A tryptophan on one of the target's strands lies beside a helical surface where leucines and aromatic rings mingle with charged side chains. This is the site on an insect (Neoptera) NTF2-related export protein that our 65-residue minibinder faces. Every structure here is computed, and every verdict on binding comes from a prediction for the interface, not a measurement.

Target: MHTNDLKTKIDQACRTAEEFTKLYYESLDKRRYLISRLYLDTATLIWNGNGIEGKDNIQKFWTDLPPSDHSVFTLDAQPITGPEVADQLTFLVKVGGQVKYDDKTSKSFNQSFLIAAMGDKWKIVSDCFRVQEALENVN

Starting binder: MRKLRIKRDSDRAGPSEYIVTDDDGNEYRFYVINFDDIEVDFDTGIVTVTYFDEPIELKVPLEKI

Co-folded model of the target and the binder:
């Protein structure tokens, strides 16, 4: 294993993750009709434990949710290697932050992306999103 | 006020590090992905990136080397 190659891939993963998450949440919050363009045709989304397969179904799912405003507080990224990813440049991205719906209640969320370089674009292979519901609002 | 425009001419999606030089010879670095168009504003230190040939523009900080 060449340590210079690993350091280069880690630097790539961090920079790529920064740019991808900016593009992703800007798209999801402001231009949601474009969000499927960031997913592979065969991508999967697990949303709070519910599985959704294929970019068209993922687009419909996100479109049916209320308008949102995501704020990213933490971002971690790492390259993924091994036989299951073969020669495909692939990064695992982990995001922590808050999301607001209707500008009223912030909820904590965590999201993990497996993103791969596909031709001239980075695309999501696998997406796992979890949001915690705000528990107290009145009573 | 000085601006540089870059159209994407790469068919590779991997991290694209750009190094640009202003009129004074200062070198700057930035990273962009999935872009169609880039405008570097050396006065503000901001890179504006256009995606999808469409209205999404994101600001990326320009890092001096």
């Amino acid at each position: 294993m060449h340590t210079n190659d690993l350091k280069t891939k880690i630097d790539q993963a961090c920079r790529t993750a920064e740019e991808f998450t900016k593009l992703y949440y800007e798209s999801l919050d402001k231009r949601r009709y474009l969000i499927s363009r960031l997913y592979l045709d065969t991508a999967t989304l697990i949303w709070n434990g519910n599985g959704i397969e294929g970019k068209d179904n993922i687009q419909k799912f996100w479109t049916d949710l209320p308008p949102s405003d995501h704020s990213v507080f933490t971002l971690d990224a790492q390259p993924i290697t091994g036989p299951e990813v073969a020669d495909q440049l692939t990064f695992l991205v982990k995001v922590g932050g808050q999301v607001k719906y209707d500008d009223k209640t912030s909820k904590s969320f965590n999201q993990s992306f497996l993103i791969a370089a596909m031709g001239d674009k980075w695309k999501i292979v696998s997406d796992c999103f979890r949001v915690q519901e705000a528990l107290e609002n009145v009573n | 006020m000085r601006k540089l425009r870059i159209k994407r001419d790469s068919d590779r999606a991997g991290p694209s590090e750009y190094i640009v030089t202003d009129d004074d010879g200062n070198e700057y670095r930035f990273y962009v992905i999935n872009f169609d168009d880039i405008e570097v504003d050396f006065d503000t230190g901001i890179v504006t990136v256009t995606y999808f040939d469409e209205p999404i523009e994101l600001k990326v900080p320009l890092e001096k080397i």

Each mutant is made from the baseline, the best design so far, and compared with it.

## Mutant 1: Ala13Gly

Ala13Gly leaves predicted affinity about unchanged, and the baseline stays. In a binder loop, Ala13 rests against target Ala117 and Asp120 and hydrogen-bonds to Gly119, backbone to backbone. Glycine trades these for a backbone hydrogen bond to target Gln12, which may compensate.

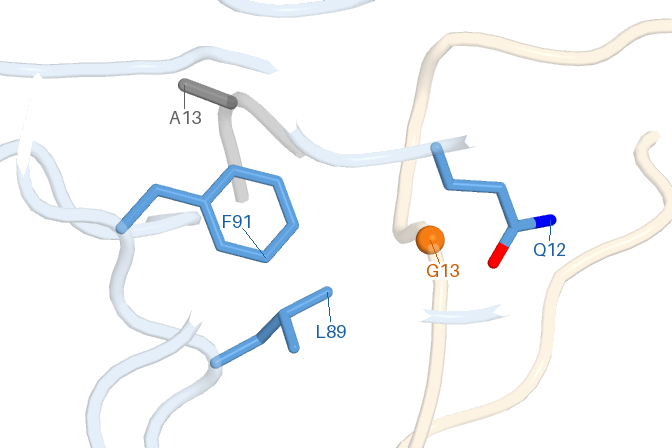
Ala13Gly near target Gln12, Leu89 and Phe91, with the old binder overlaid on the new pose (old side chain gray, new orange, target residues blue). In every panel, a dashed line is a polar contact in that particular model; some don't hold up in repeat predictions, and the text doesn't count them.

## Mutant 2: Ile56Glu

Ile56Glu makes no real difference to predicted affinity and is not kept. On the binder's sixth strand, the isoleucine lies against target Arg31 and Leu34. Glutamate loses that packing and sits near the like charge of target Glu26, which binder Leu58 stops contacting. These changes don't explain the neutral result.

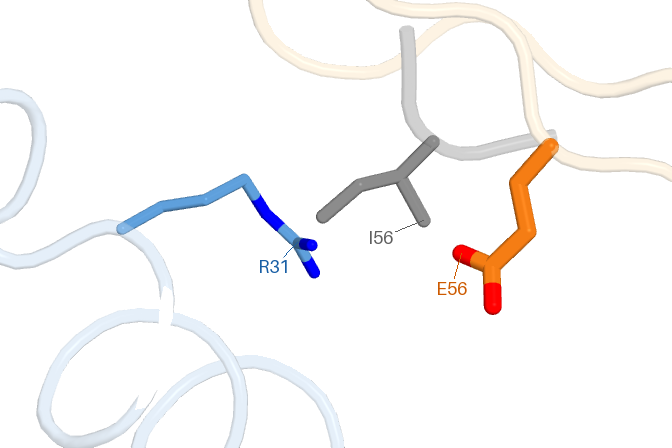
Ile56Glu beside target Arg31, with the old binder overlaid.

## Mutant 3: Asn34Lys

Asn34Lys is a poorer predicted binder, so we drop it. The binder's loop asparagine nestles against target Lys121 and Trp122 and hydrogen-bonds with both. The mutant cannot be placed reliably, but a long, positive side chain is plausibly a poor substitute for a compact amide next to Lys121.

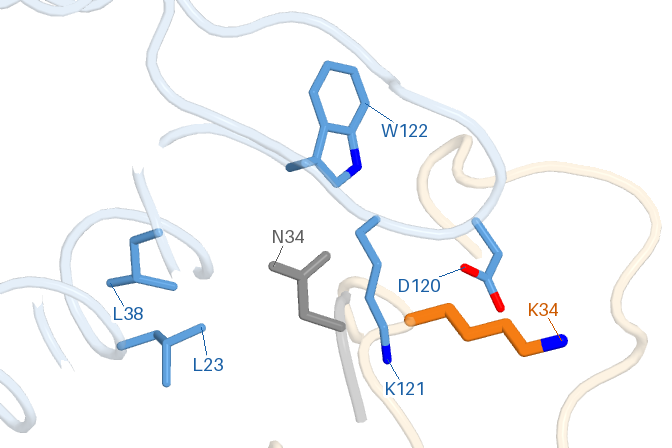
Asn34Lys with target Leu23, Leu38, Asp120, Lys121 and Trp122.

## Mutant 4: Pro15Ala

With Pro15Ala, predicted affinity holds level, and the baseline stands. This loop proline only grazes target Gln12, and alanine makes no lasting contact, so there seems little to lose in this pose.

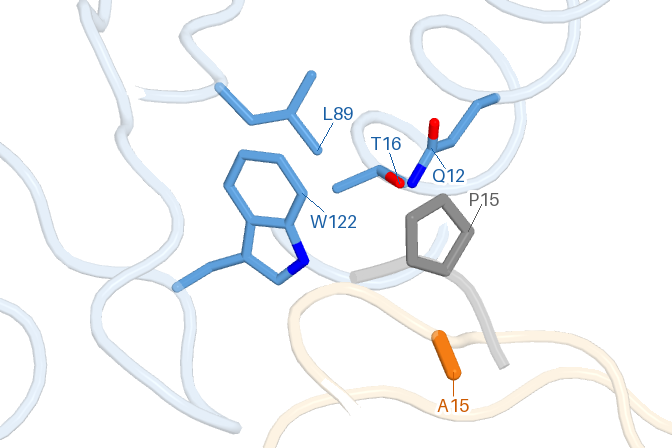
Pro15Ala with target Gln12, Thr16, Leu89 and Trp122.

## Mutant 5: Val60Thr

Val60Thr gives higher predicted affinity and becomes the baseline. On the sixth strand, valine brushes target Glu19 and Lys22, while threonine brushes only Lys22. No new contact accounts for the gain, though a hydroxyl may suit these charged neighbours better than a methyl does.

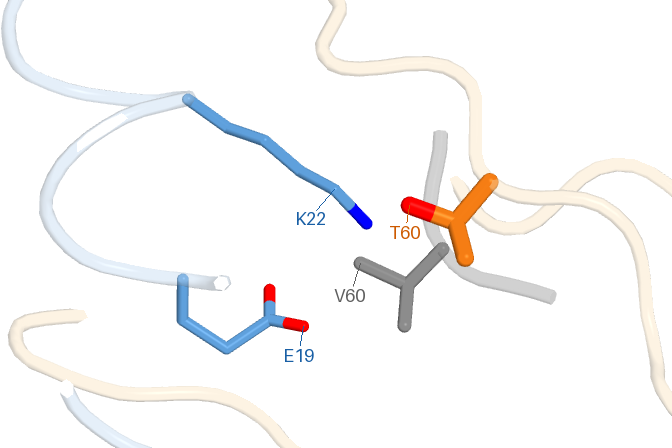
Val60Thr beside target Glu19 and Lys22.

## Mutant 6: Glu54Lys

Predicted affinity is far lower with Glu54Lys, which is discarded. The binder's loop glutamate hydrogen-bonds to target Tyr33, and with lysine the pose is uncertain. The swap removes a hydrogen-bond acceptor and brings positive charge near target Arg31, and either could be the cost.

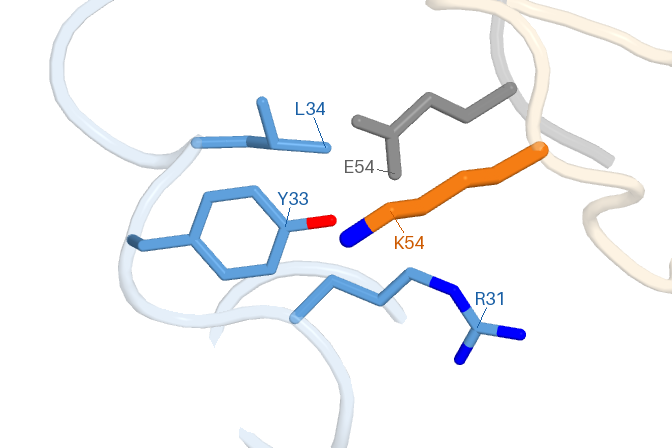
Glu54Lys laid onto the earlier pose, with target Arg31, Tyr33 and Leu34.

## Mutant 7: Ala13Glu, Pro15Ile, Ile33Asn, Phe52Gln

Together, Ala13Glu, Pro15Ile, Ile33Asn and Phe52Gln make a poorer predicted binder, and none is kept. In the baseline, Ala13 meets the target's Gly119 region and Pro15 meets Gln12 and Arg15. Binder Ile33 lies against target Thr16, Glu19, Phe20 and Trp122, while Phe52 covers Leu23, Leu34, Arg37 and Leu38. Amides on these two largely hydrophobic patches are natural suspects, but no dependable pose emerges and no swap is isolated.

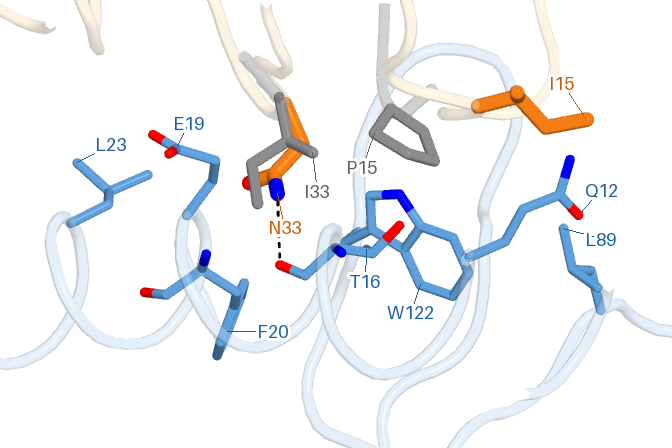
Ile33Asn and Pro15Ile with target Gln12, Thr16, Glu19, Phe20, Leu23, Leu89 and Trp122.

## Mutant 8: Pro55Glu

Pro55Glu is a far better predicted binder and takes over as the baseline. On the sixth strand, proline offers only a backbone hydrogen bond to target Arg31. Glutamate keeps it, hydrogen-bonds to Tyr33 and leans on Leu34. Its carboxylate and hydrocarbon stem seem well matched to this mixed surface. Elsewhere, binder Arg8 gains a hydrogen bond to the target's Asp120 backbone, and binder Asp36 loses its salt bridge to Lys121.

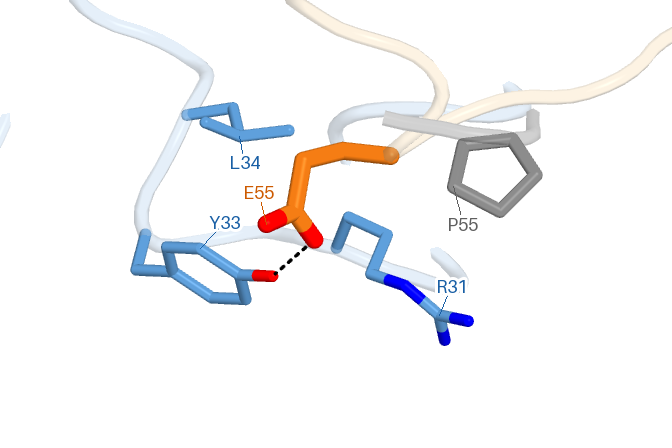
Pro55Glu with target Arg31, Tyr33 and Leu34.

## Mutant 9: Tyr31Thr

Tyr31Thr has lower predicted affinity, so tyrosine stays. From the third strand, its ring lies against target Arg15. Threonine still reaches Arg15, and Glu19 too, but lacks a broad aromatic face for the arginine, which may matter. Binder Arg29 also ends up near the like charge of Arg15, and Ala13 slips off target Ala117 and Asp120.

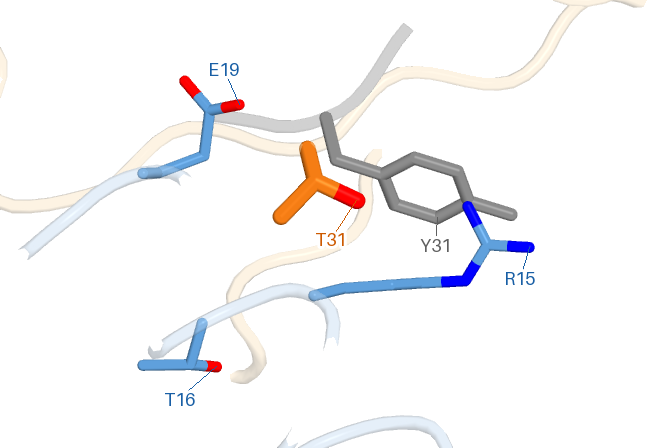
Tyr31Thr with target Arg15, Thr16 and Glu19.

## Mutant 10: Asp11Asn

Asp11Asn yields a poorer predicted binder and is set aside. This loop aspartate only skims target Gly119 and Asp120, and asparagine holds no contact. Nearby, binder Ala13 loses its bond to Gly119 and its packing on Ala117 and Asp120, so the effect may be indirect, through the loop's shape.

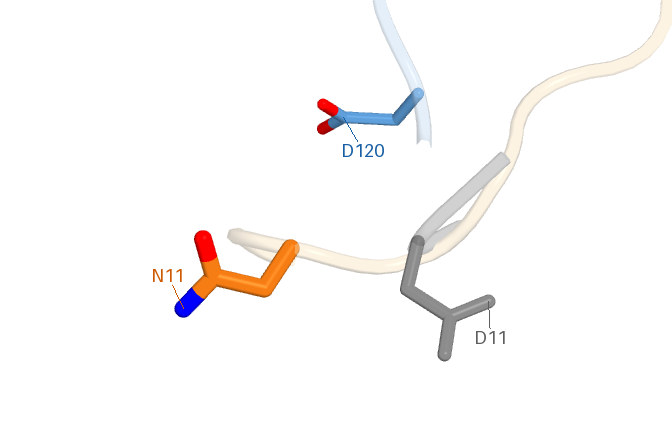
Asp11Asn near target Asp120, with the old binder overlaid.

## Mutant 11: Arg8Gln

With Arg8Gln, predicted affinity is lower, and we keep the baseline. The binder's loop arginine forms a salt bridge with target Asp120 and bonds to its backbone, despite the positive Lys121 nearby. Neutral glutamine makes no stable contact, and Ala13 lets go of Gly119. A new salt bridge from binder Glu63 to target Arg15 apparently cannot make up the difference.

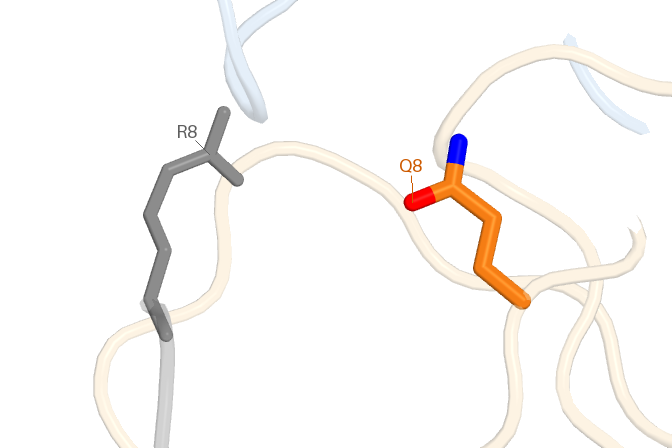
Arg8Gln with the old binder overlaid and no target residue near enough to draw.

## Mutant 12: Ala13Lys

Ala13Lys is a poorer predicted binder and goes no further. In this baseline, alanine tucks against target Ala117, Asp120, Lys121 and Trp122, with backbone hydrogen bonds to Gly119 and Trp122. Lysine merely grazes Gly119. Since glycine was tolerated earlier, size is a likely problem.

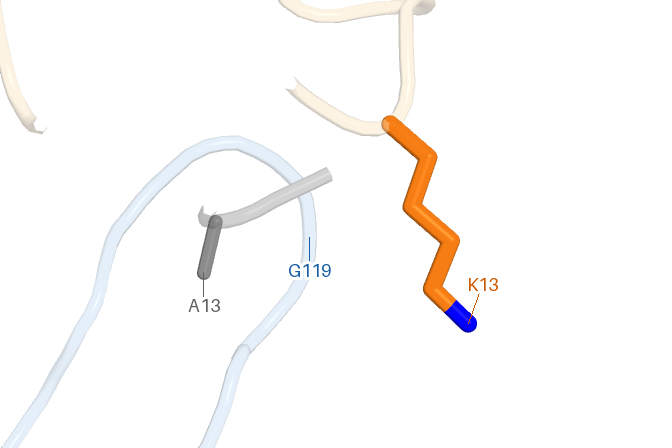
Ala13Lys beside target Gly119, with the old binder overlaid.

## Mutant 13: Tyr31His, Asn34Gln, Phe52Tyr, Leu58Ala

Combining Tyr31His, Asn34Gln, Phe52Tyr and Leu58Ala gives far lower predicted affinity, and the baseline stands. The set alters the ring on target Arg15, the amide at Trp122, the ring on Leu34 and Leu38, and the leucine across Lys22, Leu23 and Glu26. Several modest mismatches could add up, but the pose is too uncertain to say.

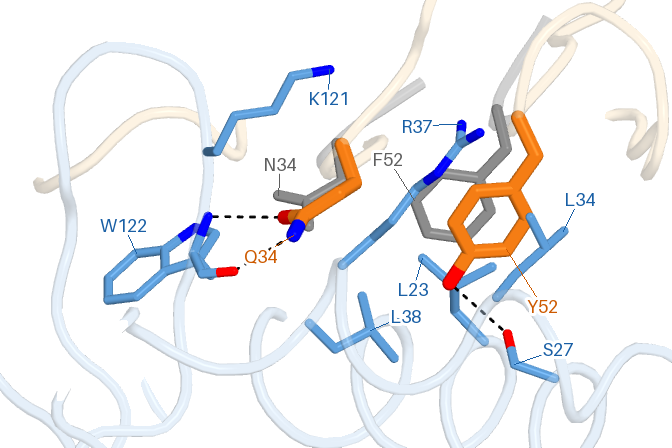
Asn34Gln and Phe52Tyr with target Leu23, Ser27, Leu34, Arg37, Leu38, Lys121 and Trp122.

## Mutant 14: Asp36Glu, Phe52Leu, Ile56Tyr, Glu57Gly

The mutant with Asp36Glu, Phe52Leu, Ile56Tyr and Glu57Gly is a far poorer predicted binder and is dropped. Binder Glu36 gains a salt bridge to target Lys121, and Tyr56 a hydrogen bond to Glu26, while position 57 stays marginal. However, Leu52 no longer reaches target Leu34 and Leu38, Tyr56 gives up Leu23, Ser27 and Leu34, and Glu55 also leaves Leu34. The lost hydrophobic cover probably outweighs the polar gains, though no single swap can be blamed.

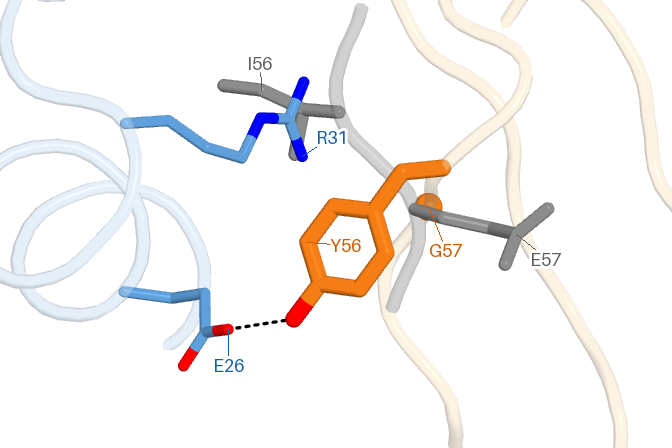
Ile56Tyr and Glu57Gly with target Glu26 and Arg31, the old binder overlaid.

## Mutant 15: Ala13Met

Predicted affinity is lower for Ala13Met, so alanine remains. Methionine keeps only the contact with target Ala117, losing the backbone bonds to Gly119 and Trp122. As it is uncharged yet fares like lysine, bulk again seems the issue.

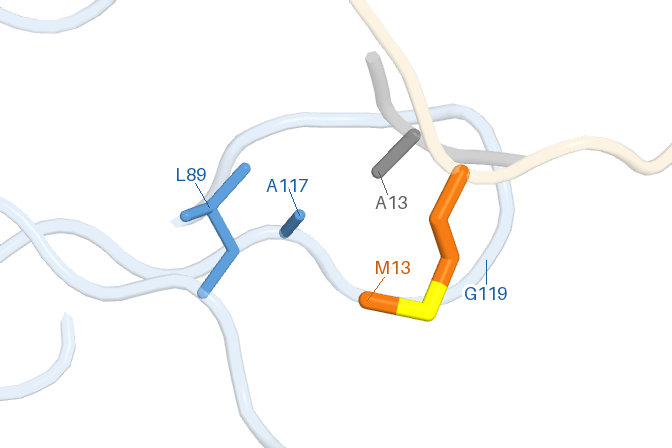
Ala13Met with target Leu89, Ala117 and Gly119, the old binder overlaid.

## Mutant 16: Ala13Arg, Ile33Met, Phe52Ile, Glu55Leu

Ala13Arg, Ile33Met, Phe52Ile and Glu55Leu together leave predicted affinity far lower, and all are discarded. They put bulk near target Gly119, reshape the side chains facing Phe20 and Leu38, and remove the carboxylate beside Tyr33. Each could hurt, but the model finds no trustworthy pose.

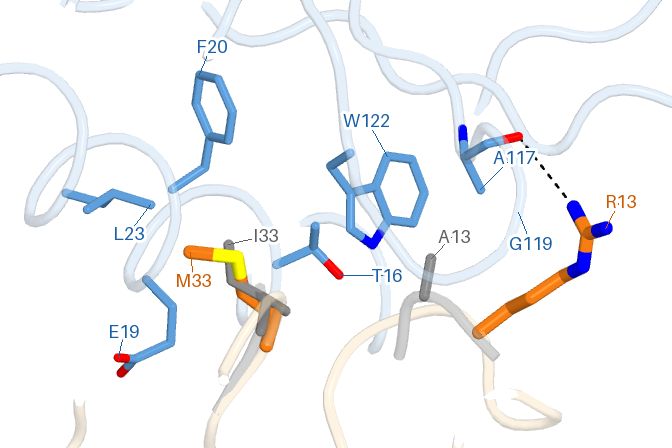
Ile33Met and Ala13Arg with target Thr16, Glu19, Phe20, Leu23, Ala117, Gly119 and Trp122.

## Mutant 17: Glu55Gly

Glu55Gly is a far poorer predicted binder, so glutamate stays. The backbone bond to target Arg31 survives, but the Tyr33 bond and Leu34 packing vanish, and binder Ala13 loosens too. With proline and glycine both trailing glutamate, its side chain looks like the source of the benefit.

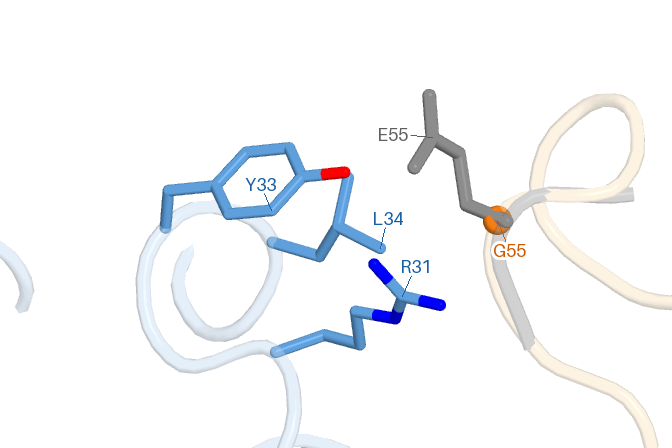
Glu55Gly with target Arg31, Tyr33 and Leu34.

## Mutant 18: Arg8Lys, Asp9Asn, Thr21Lys, Val32Ala

With Arg8Lys, Asp9Asn, Thr21Lys and Val32Ala, predicted affinity is higher, and all four enter the baseline. Lys8 gives up arginine's hold on target Asp120, positions 9 and 21 remain out of contact, and position 32 still just brushes Glu19. The loop appears to resettle: binder Ala13 leaves Ala117, Gly119 and Asp120, while Pro15 meets target Leu89 and Ser16 hydrogen-bonds to Thr16. That may explain the gain, but no one swap can take the credit.

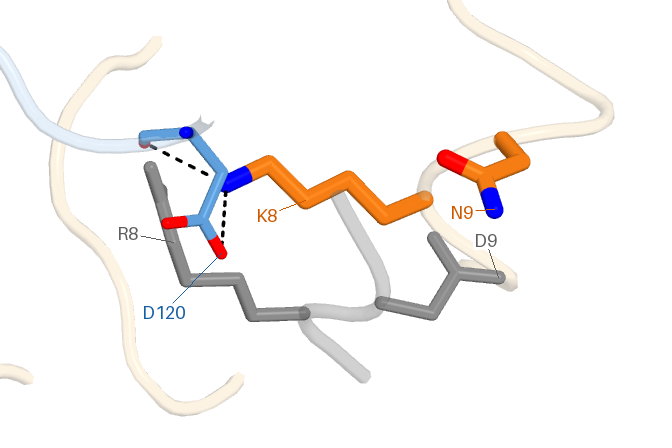
Arg8Lys and Asp9Asn near target Asp120, with the old binder overlaid.

## What the target wants

The best design carries Val60Thr, Pro55Glu, Arg8Lys, Asp9Asn, Thr21Lys and Val32Ala. It is a far better predicted binder than the start, with a confidently modelled interface.

Final binder: MRKLRIKKNSDRAGPSEYIVKDDDGNEYRFYAINFDDIEVDFDTGIVTVTYFDEEIELKTPLEKI

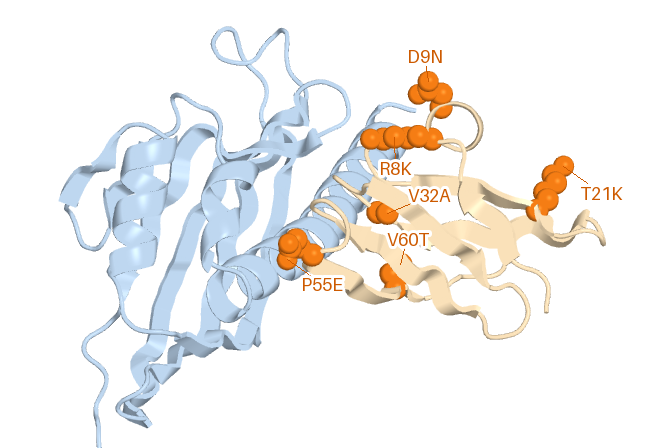
The final complex, with the target pale blue, the binder pale orange and side chains that differ from the start as orange spheres.

The predictions most clearly favor glutamates at binder positions 54 and 55, beside target Arg31 and Tyr33. In the final model, Glu55 bonds to Tyr33, rests on Leu34 and forms a salt bridge with Arg31. They also favor the compact amide of Asn34 at target Lys121 and Trp122, the aromatic Tyr31 against Arg15, and the small, polar Thr60, which now hydrogen-bonds to Glu19.

Hydrophobic side chains carry the middle of the interface: binder Ile33 on target Phe20 and Trp122, Phe52 on Leu23, Leu34 and Leu38, and Tyr51, Ile56 and Leu58 around Leu23. The case for these is softer, since Ile33, Phe52 and Leu58 change only in combinations, Tyr51 is untested, and position 56 tolerates glutamate.

The predictions argue against lysine at 34 or 54, glycine or proline at 55, bulk at 13, and trading leucine cover for polar contacts. The binder's loop around positions 8 to 16 can lie in more than one way, so its Asp120 salt bridge looks dispensable, although Arg8Gln and Asp11Asn each lower predicted affinity on their own.